Q: How does a small protein hold on to an exposed helix where greasy valine and methionine side chains lie among positively charged lysines? That is the problem posed by this site on cofilin, an actin-binding protein, here from a sordariomycete fungus.

The target sequence is MSSSGVSVDPDCLEKYNELKSQKKHKFIIFKMSDDYKSILVEEASKNEDWEYFREKLLSARSVQKNGQMAKDPRYAIYDFHYQLTDGEGYRNKIVFLAWSPDDSGVKPKMVYASSKGSLKKSLDGIAYDFQLNDSEDIEYDSIVKNISRAKAGSSAP

The starting minibinder, 63 residues long, is QLFSAEELEAEFERIMQLRFRRLERRLARRGMSEEEYEAAFAKFFAQYIKFEAEIERRARRHQ

A model of the two together, with the target as the first chain:
Amino acid sequence: MSSSGVSVDPDCLEKYNELKSQKKHKFIIFKMSDDYKSILVEEASKNEDWEYFREKLLSARSVQKNGQMAKDPRYAIYDFHYQLTDGEGYRNKIVFLAWSPDDSGVKPKMVYASSKGSLKKSLDGIAYDFQLNDSEDIEYDSIVKNISRAKAGSSAP
Amino acid sequence: QLFSAEELEAEFERIMQLRFRRLERRLARRGMSEEEYEAAFAKFFAQYIKFEAEIERRARRHQ
């Protein structure tokens, strides 16, 4: 049970373990239920095309109280395949991505911000956790750059 | 106040977006733990819900 009052649906951990231990998924996208009481799996996918994943986040929407569709946050897990230097072998690291578009509504942004820790506590083995706010943040090269910066800063205790 | 219900809700959203960004910046400067960040946003969310309900009540009464 999360401290924020938002519960993590058991399918979230099930899909994560399938990704981490069995490599059955390349990524998982999580969303809040419409009543903001639960975190649910929206999609678990084997599709290895980063652009497919990127479009899923960019197209994420919810219905506002006024009936209009608006951009909406998501959480995601990605088994990220990358190399930092040409000629160096590729690596795979599980990354947690908090997608919070700058132009999404305040209420969803607050709910996602206050509930992130509850989800992450269920998901052991996350190597990096990145906050993403606009379309440039979810470009492949931007994620590689974030990993590079995180490794450079990890020399401290 | 001469605002329609739609205008009241839009102004509320605008103000709350500003307050959210100010809170976000303040928390980033303080070097808070993840638990402290979550508690601050949870407190802000509780206040947001109370104000949202009051604004909706006022908007209905002006119908």
């Amino acid at each position: 049970m999360s401290s924020s009052g938002v519960s993590v649906d058991p399918d979230c951990l099930e899909k994560y373990n399938e990704l981490k231990s069995q490599k059955k998924h390349k990524f998982i996208i999580f969303k809040m239920s419409d009543d903001y009481k639960s975190i649910l799996v929206e999609e678990a996918s084997k599709n290895e095309d980063w652009e497919y994943f990127r479009e899923k986040l960019l197209s994420a929407r919810s219905v506002q109280k006024n009936g209009q569709m608006a951009k909406d946050p998501r959480y995601a897990i990605y088994d990220f395949h990358y190399q930092l230097t040409d000629g160096e072998g590729y690596r795979n690291k599980i990354v947690f991505l908090a997608w919070s578009p700058d132009d999404s509504g305040v209420k969803p942004k607050m709910v996602y911000a206050s509930s992130k820790g509850s989800l992450k506590k269920s998901l052991d083995g996350i190597a990096y956790d990145f906050q993403l706010n606009d379309s440039e943040d979810i470009e492949y090269d931007s994620i590689v750059k974030n990993i590079s910066r995180a490794k450079a800063g990890s020399s401290a205790p | 106040q001469l605002f329609s219900a739609e205008e009241l809700e839009a102004e509320f959203e605008r103000i709350m977006q500003l307050r959210f960004r100010r809170l976000e910046r303040r928390l980033a400067r303080r070097g808070m733990s993840e638990e402290e960040y979550e508690a601050a946003f949870a407190k802000f969310f509780a206040q947001y819900i109370k104000f949202e309900a009051e604004i909706e009540r006022r908007a209905r009464r002006h119908q």

A: The binder lays two helices against that site. All structures and outcomes here are computational predictions, with no experimental check. Each mutant is compared with the parent sequence, meaning the best design so far.

Q: In the binder's first helix, Glu13 rests against the target's Val106 and hydrogen-bonds to its backbone. Is p.Glu13Asp predicted to weaken or strengthen the grip?

A: Weaken it. No reliable bound arrangement emerges. Aspartate keeps the charge but is one carbon shorter, so it may struggle to reach that backbone.

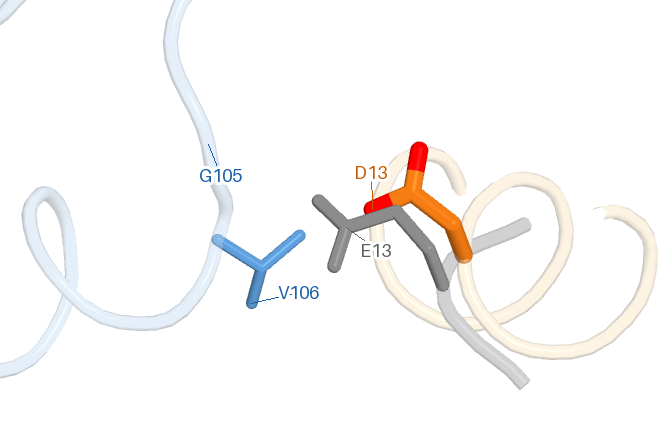
The p.Glu13Asp edit near target Gly105 and Val106, with the old side chain gray, the new one orange and target residues blue. The close-ups each come from a single predicted structure, whose polar contacts are dashed; only those that persist from model to model count as bonds in the text.

Q: In the second helix, Glu34 forms a salt bridge with the target's Lys120. Is p.Glu34Gln a predicted improvement on the parent sequence?

A: No, roughly equal, so it is not kept. Gln34 gives up the bridge and lies against the target's Gly117. That ion pair seems to matter little, or the new contact offsets its loss.

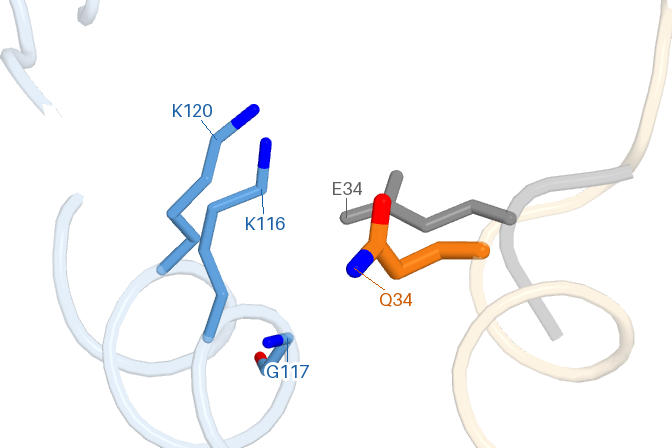
The p.Glu34Gln edit with target Lys116, Gly117 and Lys120.

Q: Phe45, also in the second helix, covers the target's Lys107, Met110 and Val111. Does p.Phe45Val reduce predicted affinity?

A: Yes, it reduces it, and the binder's placement becomes uncertain. Valine is probably too short to reach this nonpolar patch, and its branching next to the backbone is unfavorable in a helix.

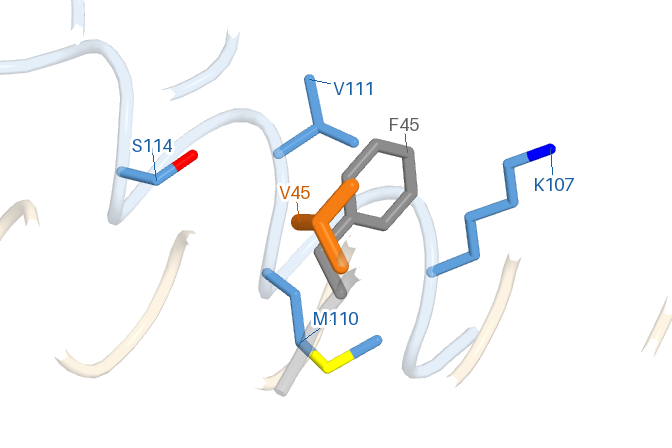
The p.Phe45Val edit with target Lys107, Met110, Val111 and Ser114.

Q: p.Glu13Lys reverses the charge that meets the backbone of target Val106. Does the modelled grip weaken or strengthen?

A: It weakens sharply, with no trustworthy complex. Val106 begins a target helix, where exposed backbone NH groups typically welcome a negative hydrogen-bond acceptor. Lysine is a positive donor, which likely suits that spot poorly.

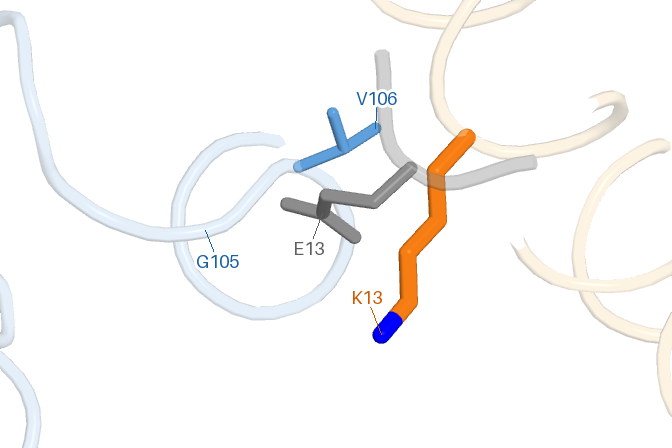
The p.Glu13Lys edit beside target Gly105 and Val106.

Q: Tyr48, in the second helix, lies across the target's Val106, Lys107 and Met110. Is p.Tyr48Glu predicted to improve on the parent sequence?

A: No, it is a large step backward, and the binding mode is unresolved. Although a lysine is nearby, replacing a ring with a carboxylate probably sacrifices packing and pushes a charge against nonpolar side chains.

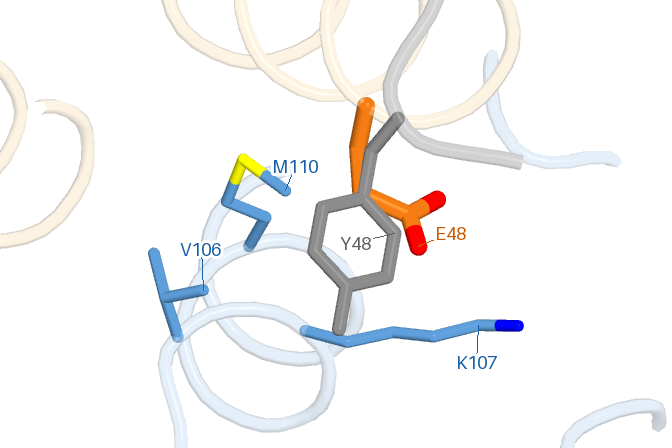
The p.Tyr48Glu edit with target Val106, Lys107 and Met110.

Q: p.Tyr48Trp offers those same three target residues a larger ring system. Does it lower the computed affinity?

A: Yes, it lowers it, though less than glutamate does. There is no dependable structure to inspect, but the position may need a ring of about tyrosine's size and shape.

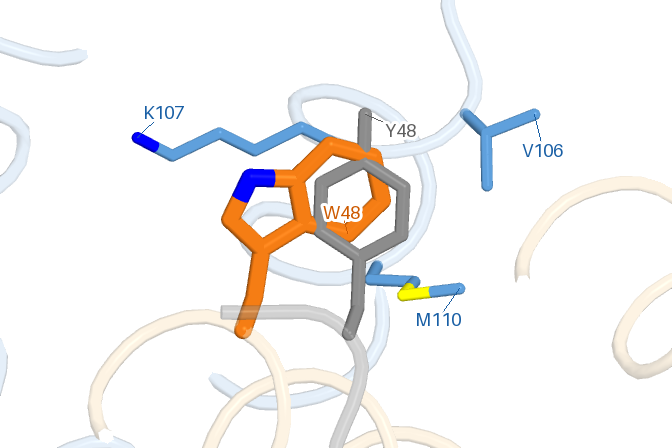
The p.Tyr48Trp edit with target Val106, Lys107 and Met110.

Q: Glu38, in the second helix, hydrogen-bonds to the backbone of the target's Gly117. Is p.Glu38Phe expected to loosen or tighten the hold?

A: Loosen it, leaving the docking in doubt. A phenyl ring cannot take over that hydrogen bond, which may be part of the cost.

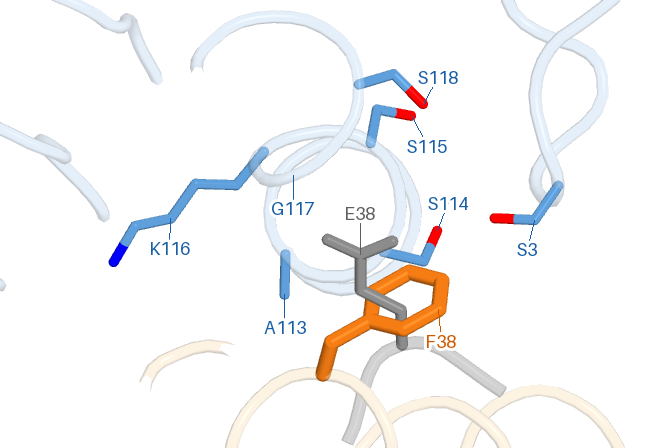
The p.Glu38Phe edit along the target stretch from Ala113 to Ser118.

Q: Farther along that helix, Glu52 makes a salt bridge with the target's Lys107. Is p.Glu52Gln a predicted improvement?

A: No, a step backward, with no convincing placement on the target. Glutamine is nearly the same size but neutral, which suggests that the charge matters here more than at binder position 34.

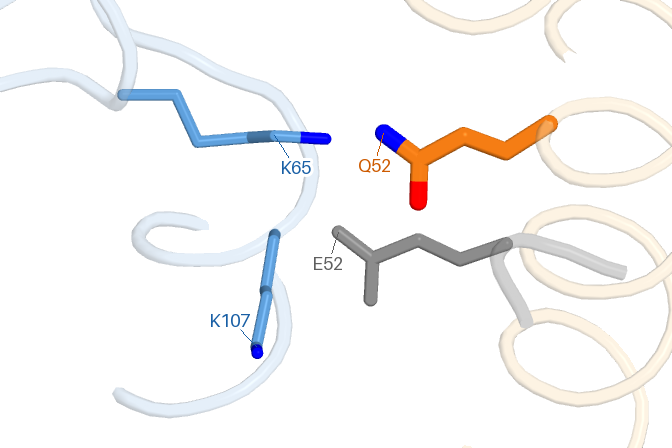
The p.Glu52Gln edit near target Lys65 and Lys107.

Q: p.Glu13Ile makes the side chain that touches and hydrogen-bonds to target Val106 purely nonpolar. Does that reduce predicted affinity?

A: Yes, greatly, and no clear bound structure results. Isoleucine could in principle nestle against valine, but it presumably leaves the backbone without its polar partner.

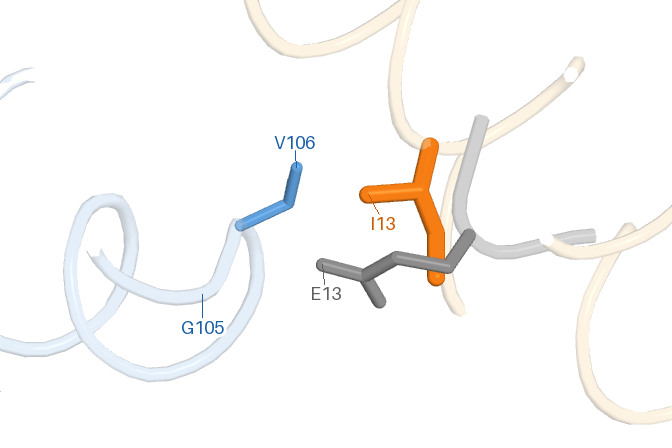
The p.Glu13Ile edit beside target Gly105 and Val106.

Q: p.Phe45Leu replaces the ring lying on target Lys107, Met110 and Val111. Does it weaken or strengthen the modelled grip?

A: It strengthens it, and this mutant becomes the parent sequence. Leu45 touches Met110 and Val111 but no longer Lys107. Elsewhere, the binder's Phe20 gains contact with target Val106, and its Arg21 is no longer close to the like charge of target Lys109. Leucine reaches farther than valine and is less bulky than phenylalanine, which may let the binder settle more snugly.

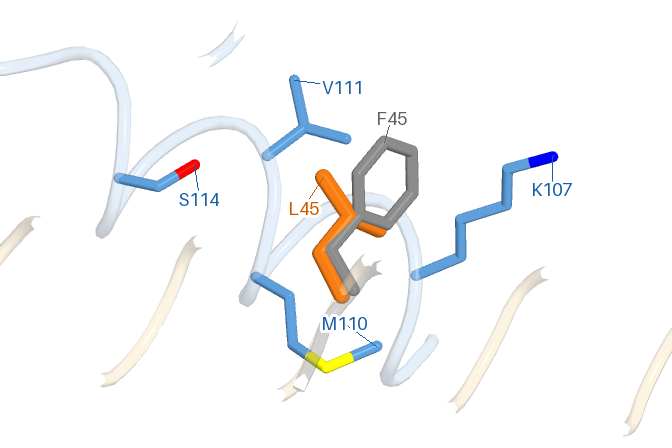
The p.Phe45Leu edit with target Lys107, Met110, Val111 and Ser114.

Q: In the first helix, Gln17 touches target Val106 and hydrogen-bonds to Lys109 and the Ser104 backbone. Is p.Gln17Leu predicted to improve on the new parent sequence?

A: No, it is a setback. Leu17 keeps the Val106 contact but loses both hydrogen bonds, the likely cost. The binder's Arg21 gains a salt bridge with target Asp102 but again approaches Lys109, while its Phe20 loses touch with Val106.

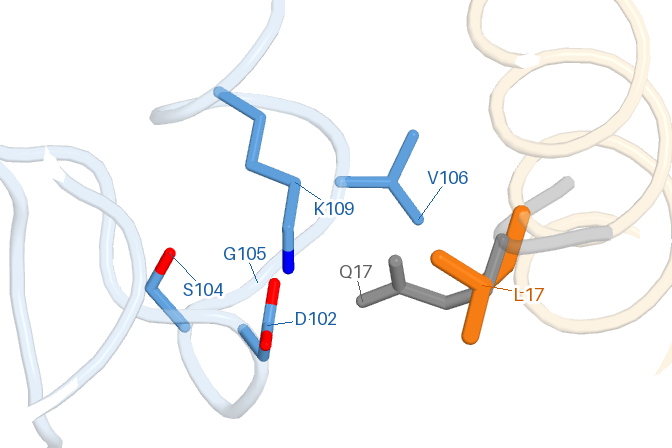
The p.Gln17Leu edit with target Asp102, Ser104, Val106 and Lys109.

Q: Glu56, in the second helix, starts out paired with the target's Lys65 but only grazes it in the current parent sequence. Does p.Glu56Arg reduce the expected affinity?

A: Yes, it reduces it greatly. Arg56 puts a positive charge near Lys65, and the two probably repel. Even a position with little direct contact can be sensitive to charge.

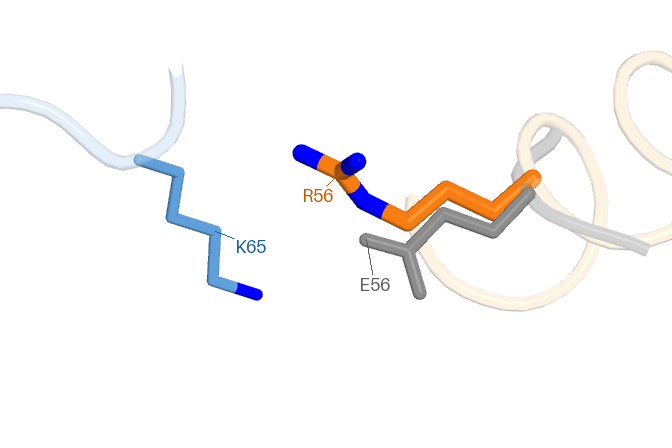
The p.Glu56Arg edit beside target Lys65.

Q: Glu38 now rests on target Ser114 as well as bonding to the Gly117 backbone. Is p.Glu38Met predicted to weaken or strengthen the grip?

A: Weaken it. Met38 lies against both Ser114 and Gly117, but the hydrogen bond is gone. Similar length and flexibility apparently cannot stand in for the carboxylate.

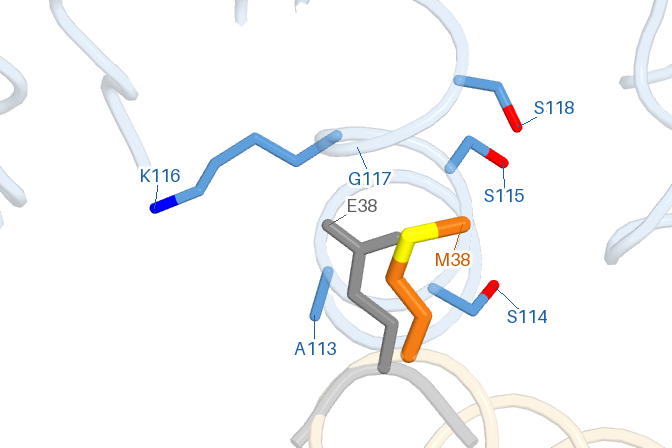
The p.Glu38Met edit near target Ser114 and Gly117.

Q: p.Glu38Tyr puts a hydroxyl-bearing ring where glutamate meets target Ser114 and Gly117. Is that a predicted improvement?

A: No, a step backward. Tyr38 contacts the target's Lys116 and Gly117, giving up both Ser114 and the backbone bond. Its hydroxyl is probably held too far out to substitute.

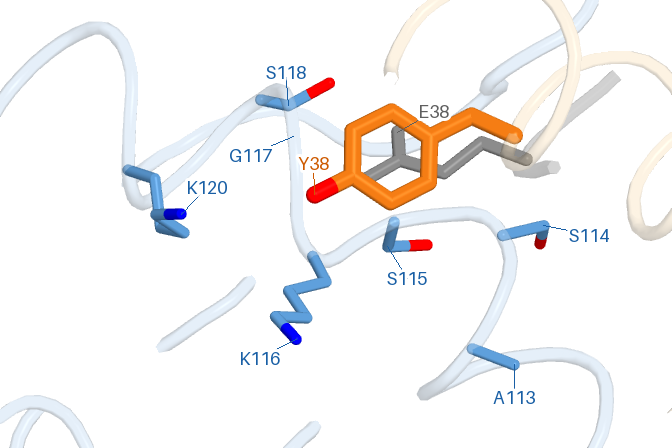
The p.Glu38Tyr edit near target Ser114, Lys116 and Gly117.

Q: Phe41, in the second helix, sits on the target's Ala113 and Ser114. Does p.Phe41Tyr lower the computed affinity?

A: Yes, it lowers it. Tyr41 touches the same two residues, so the contacts do not explain the drop. The added hydroxyl may be awkward to accommodate.

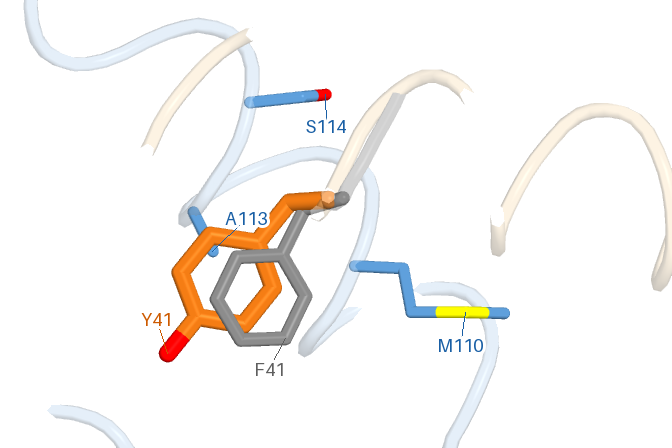
The p.Phe41Tyr edit with target Met110, Ala113 and Ser114.

Q: p.Glu38Leu swaps the partner of target Ser114 and the Gly117 backbone for a branched hydrocarbon. Is the modelled hold looser or tighter?

A: Much looser, with no credible docking. Losing the hydrogen bond probably contributes, though why leucine fares worse than phenylalanine, methionine or tyrosine is unclear.

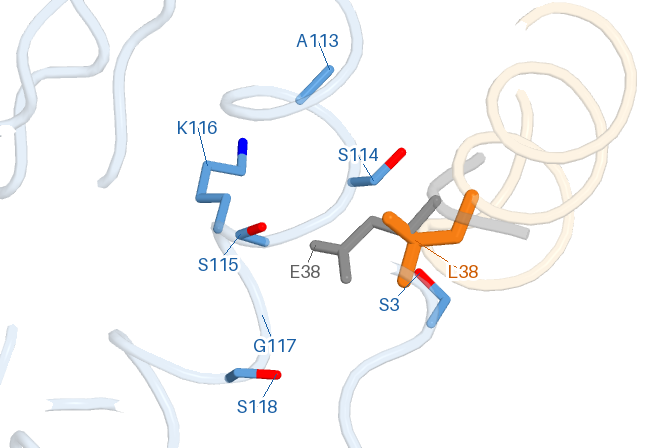
The p.Glu38Leu edit along the target stretch from Ala113 to Ser118.

Q: p.Glu13Asn puts a short, neutral amide where glutamate touches and bonds to target Val106. Is it predicted to improve on the parent sequence?

A: No, it falls far behind. Asn13 hardly reaches Val106 and makes no backbone bond. Aspartate, equally short but charged, costs less against its own parent, so both reach and negative charge seem to count.

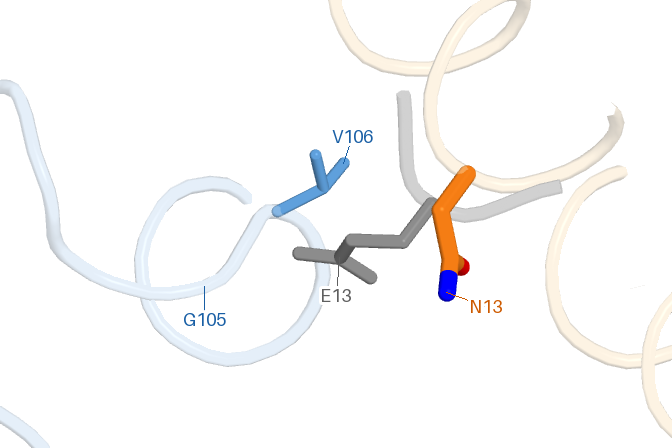
The p.Glu13Asn edit beside target Gly105 and Val106.

Q: p.Phe41Ile replaces the ring on target Ala113 and Ser114 with a branched aliphatic side chain. Does it reduce predicted affinity?

A: No, it raises it greatly, and this mutant becomes the parent sequence, with Leu45 retained. Ile41 keeps Ser114 and trades Ala113 for Met110. A compact nonpolar group probably fits here better than either ring, and methionine offers more greasy surface than alanine.

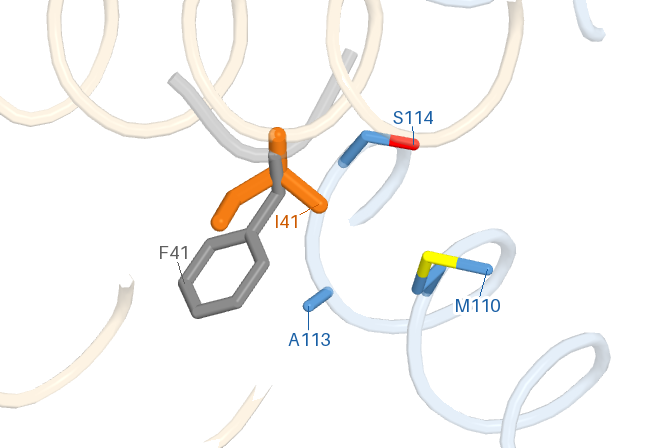
The p.Phe41Ile edit with target Met110, Ala113 and Ser114.

Q: p.Glu38Asp shortens the acid that touches target Ser114 and bonds to the Gly117 backbone. Does the predicted grip weaken or strengthen?

A: It weakens. Asp38 keeps both interactions, while the binder's Glu34 gains contact with target Gly117 and its Glu35 forms a salt bridge with target Lys121. These contacts do not account for the decline. Aspartate's shorter reach or lower helix propensity might.

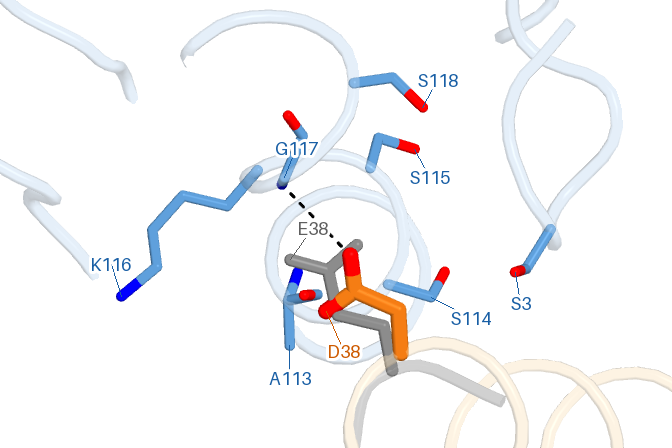
The p.Glu38Asp edit near target Ser114 and Gly117.

Q: Which design comes out best overall?

A: The one carrying p.Phe41Ile/p.Phe45Leu, which is predicted to be far better than the start and has a confidently modelled interface.

Its sequence is QLFSAEELEAEFERIMQLRFRRLERRLARRGMSEEEYEAAIAKFLAQYIKFEAEIERRARRHQ

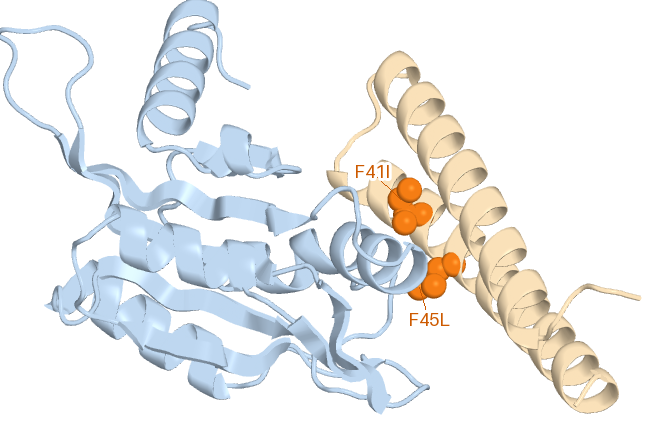
The whole final complex, with the target pale blue, the binder pale orange and the changed side chains, Ile41 and Leu45, as orange spheres.

Q: What does this target want from a binder?

A: The predictions favor a closely fitted nonpolar center around the target's Val106, Met110 and Val111. On the binder, that means isoleucine at 41 rather than an aromatic ring, leucine at 45 rather than phenylalanine or valine, and tyrosine at 48 rather than tryptophan or glutamate. The binder's Phe20 and Phe44 also cover Met110, although neither is varied here.

Around that center, they favor polar side chains that reach the target's backbone: Glu13 for Val106, Gln17 for Ser104 and Glu38 for Gly117. They also favor acids at binder positions 52 and 56, facing the target's Lys107 and Lys65, whereas position 34 tolerates neutral glutamine. The changes they disfavor are making the backbone-binding residues greasy, shortening Glu13 or Glu38, neutralizing position 52, and putting a positive charge at 13 or 56.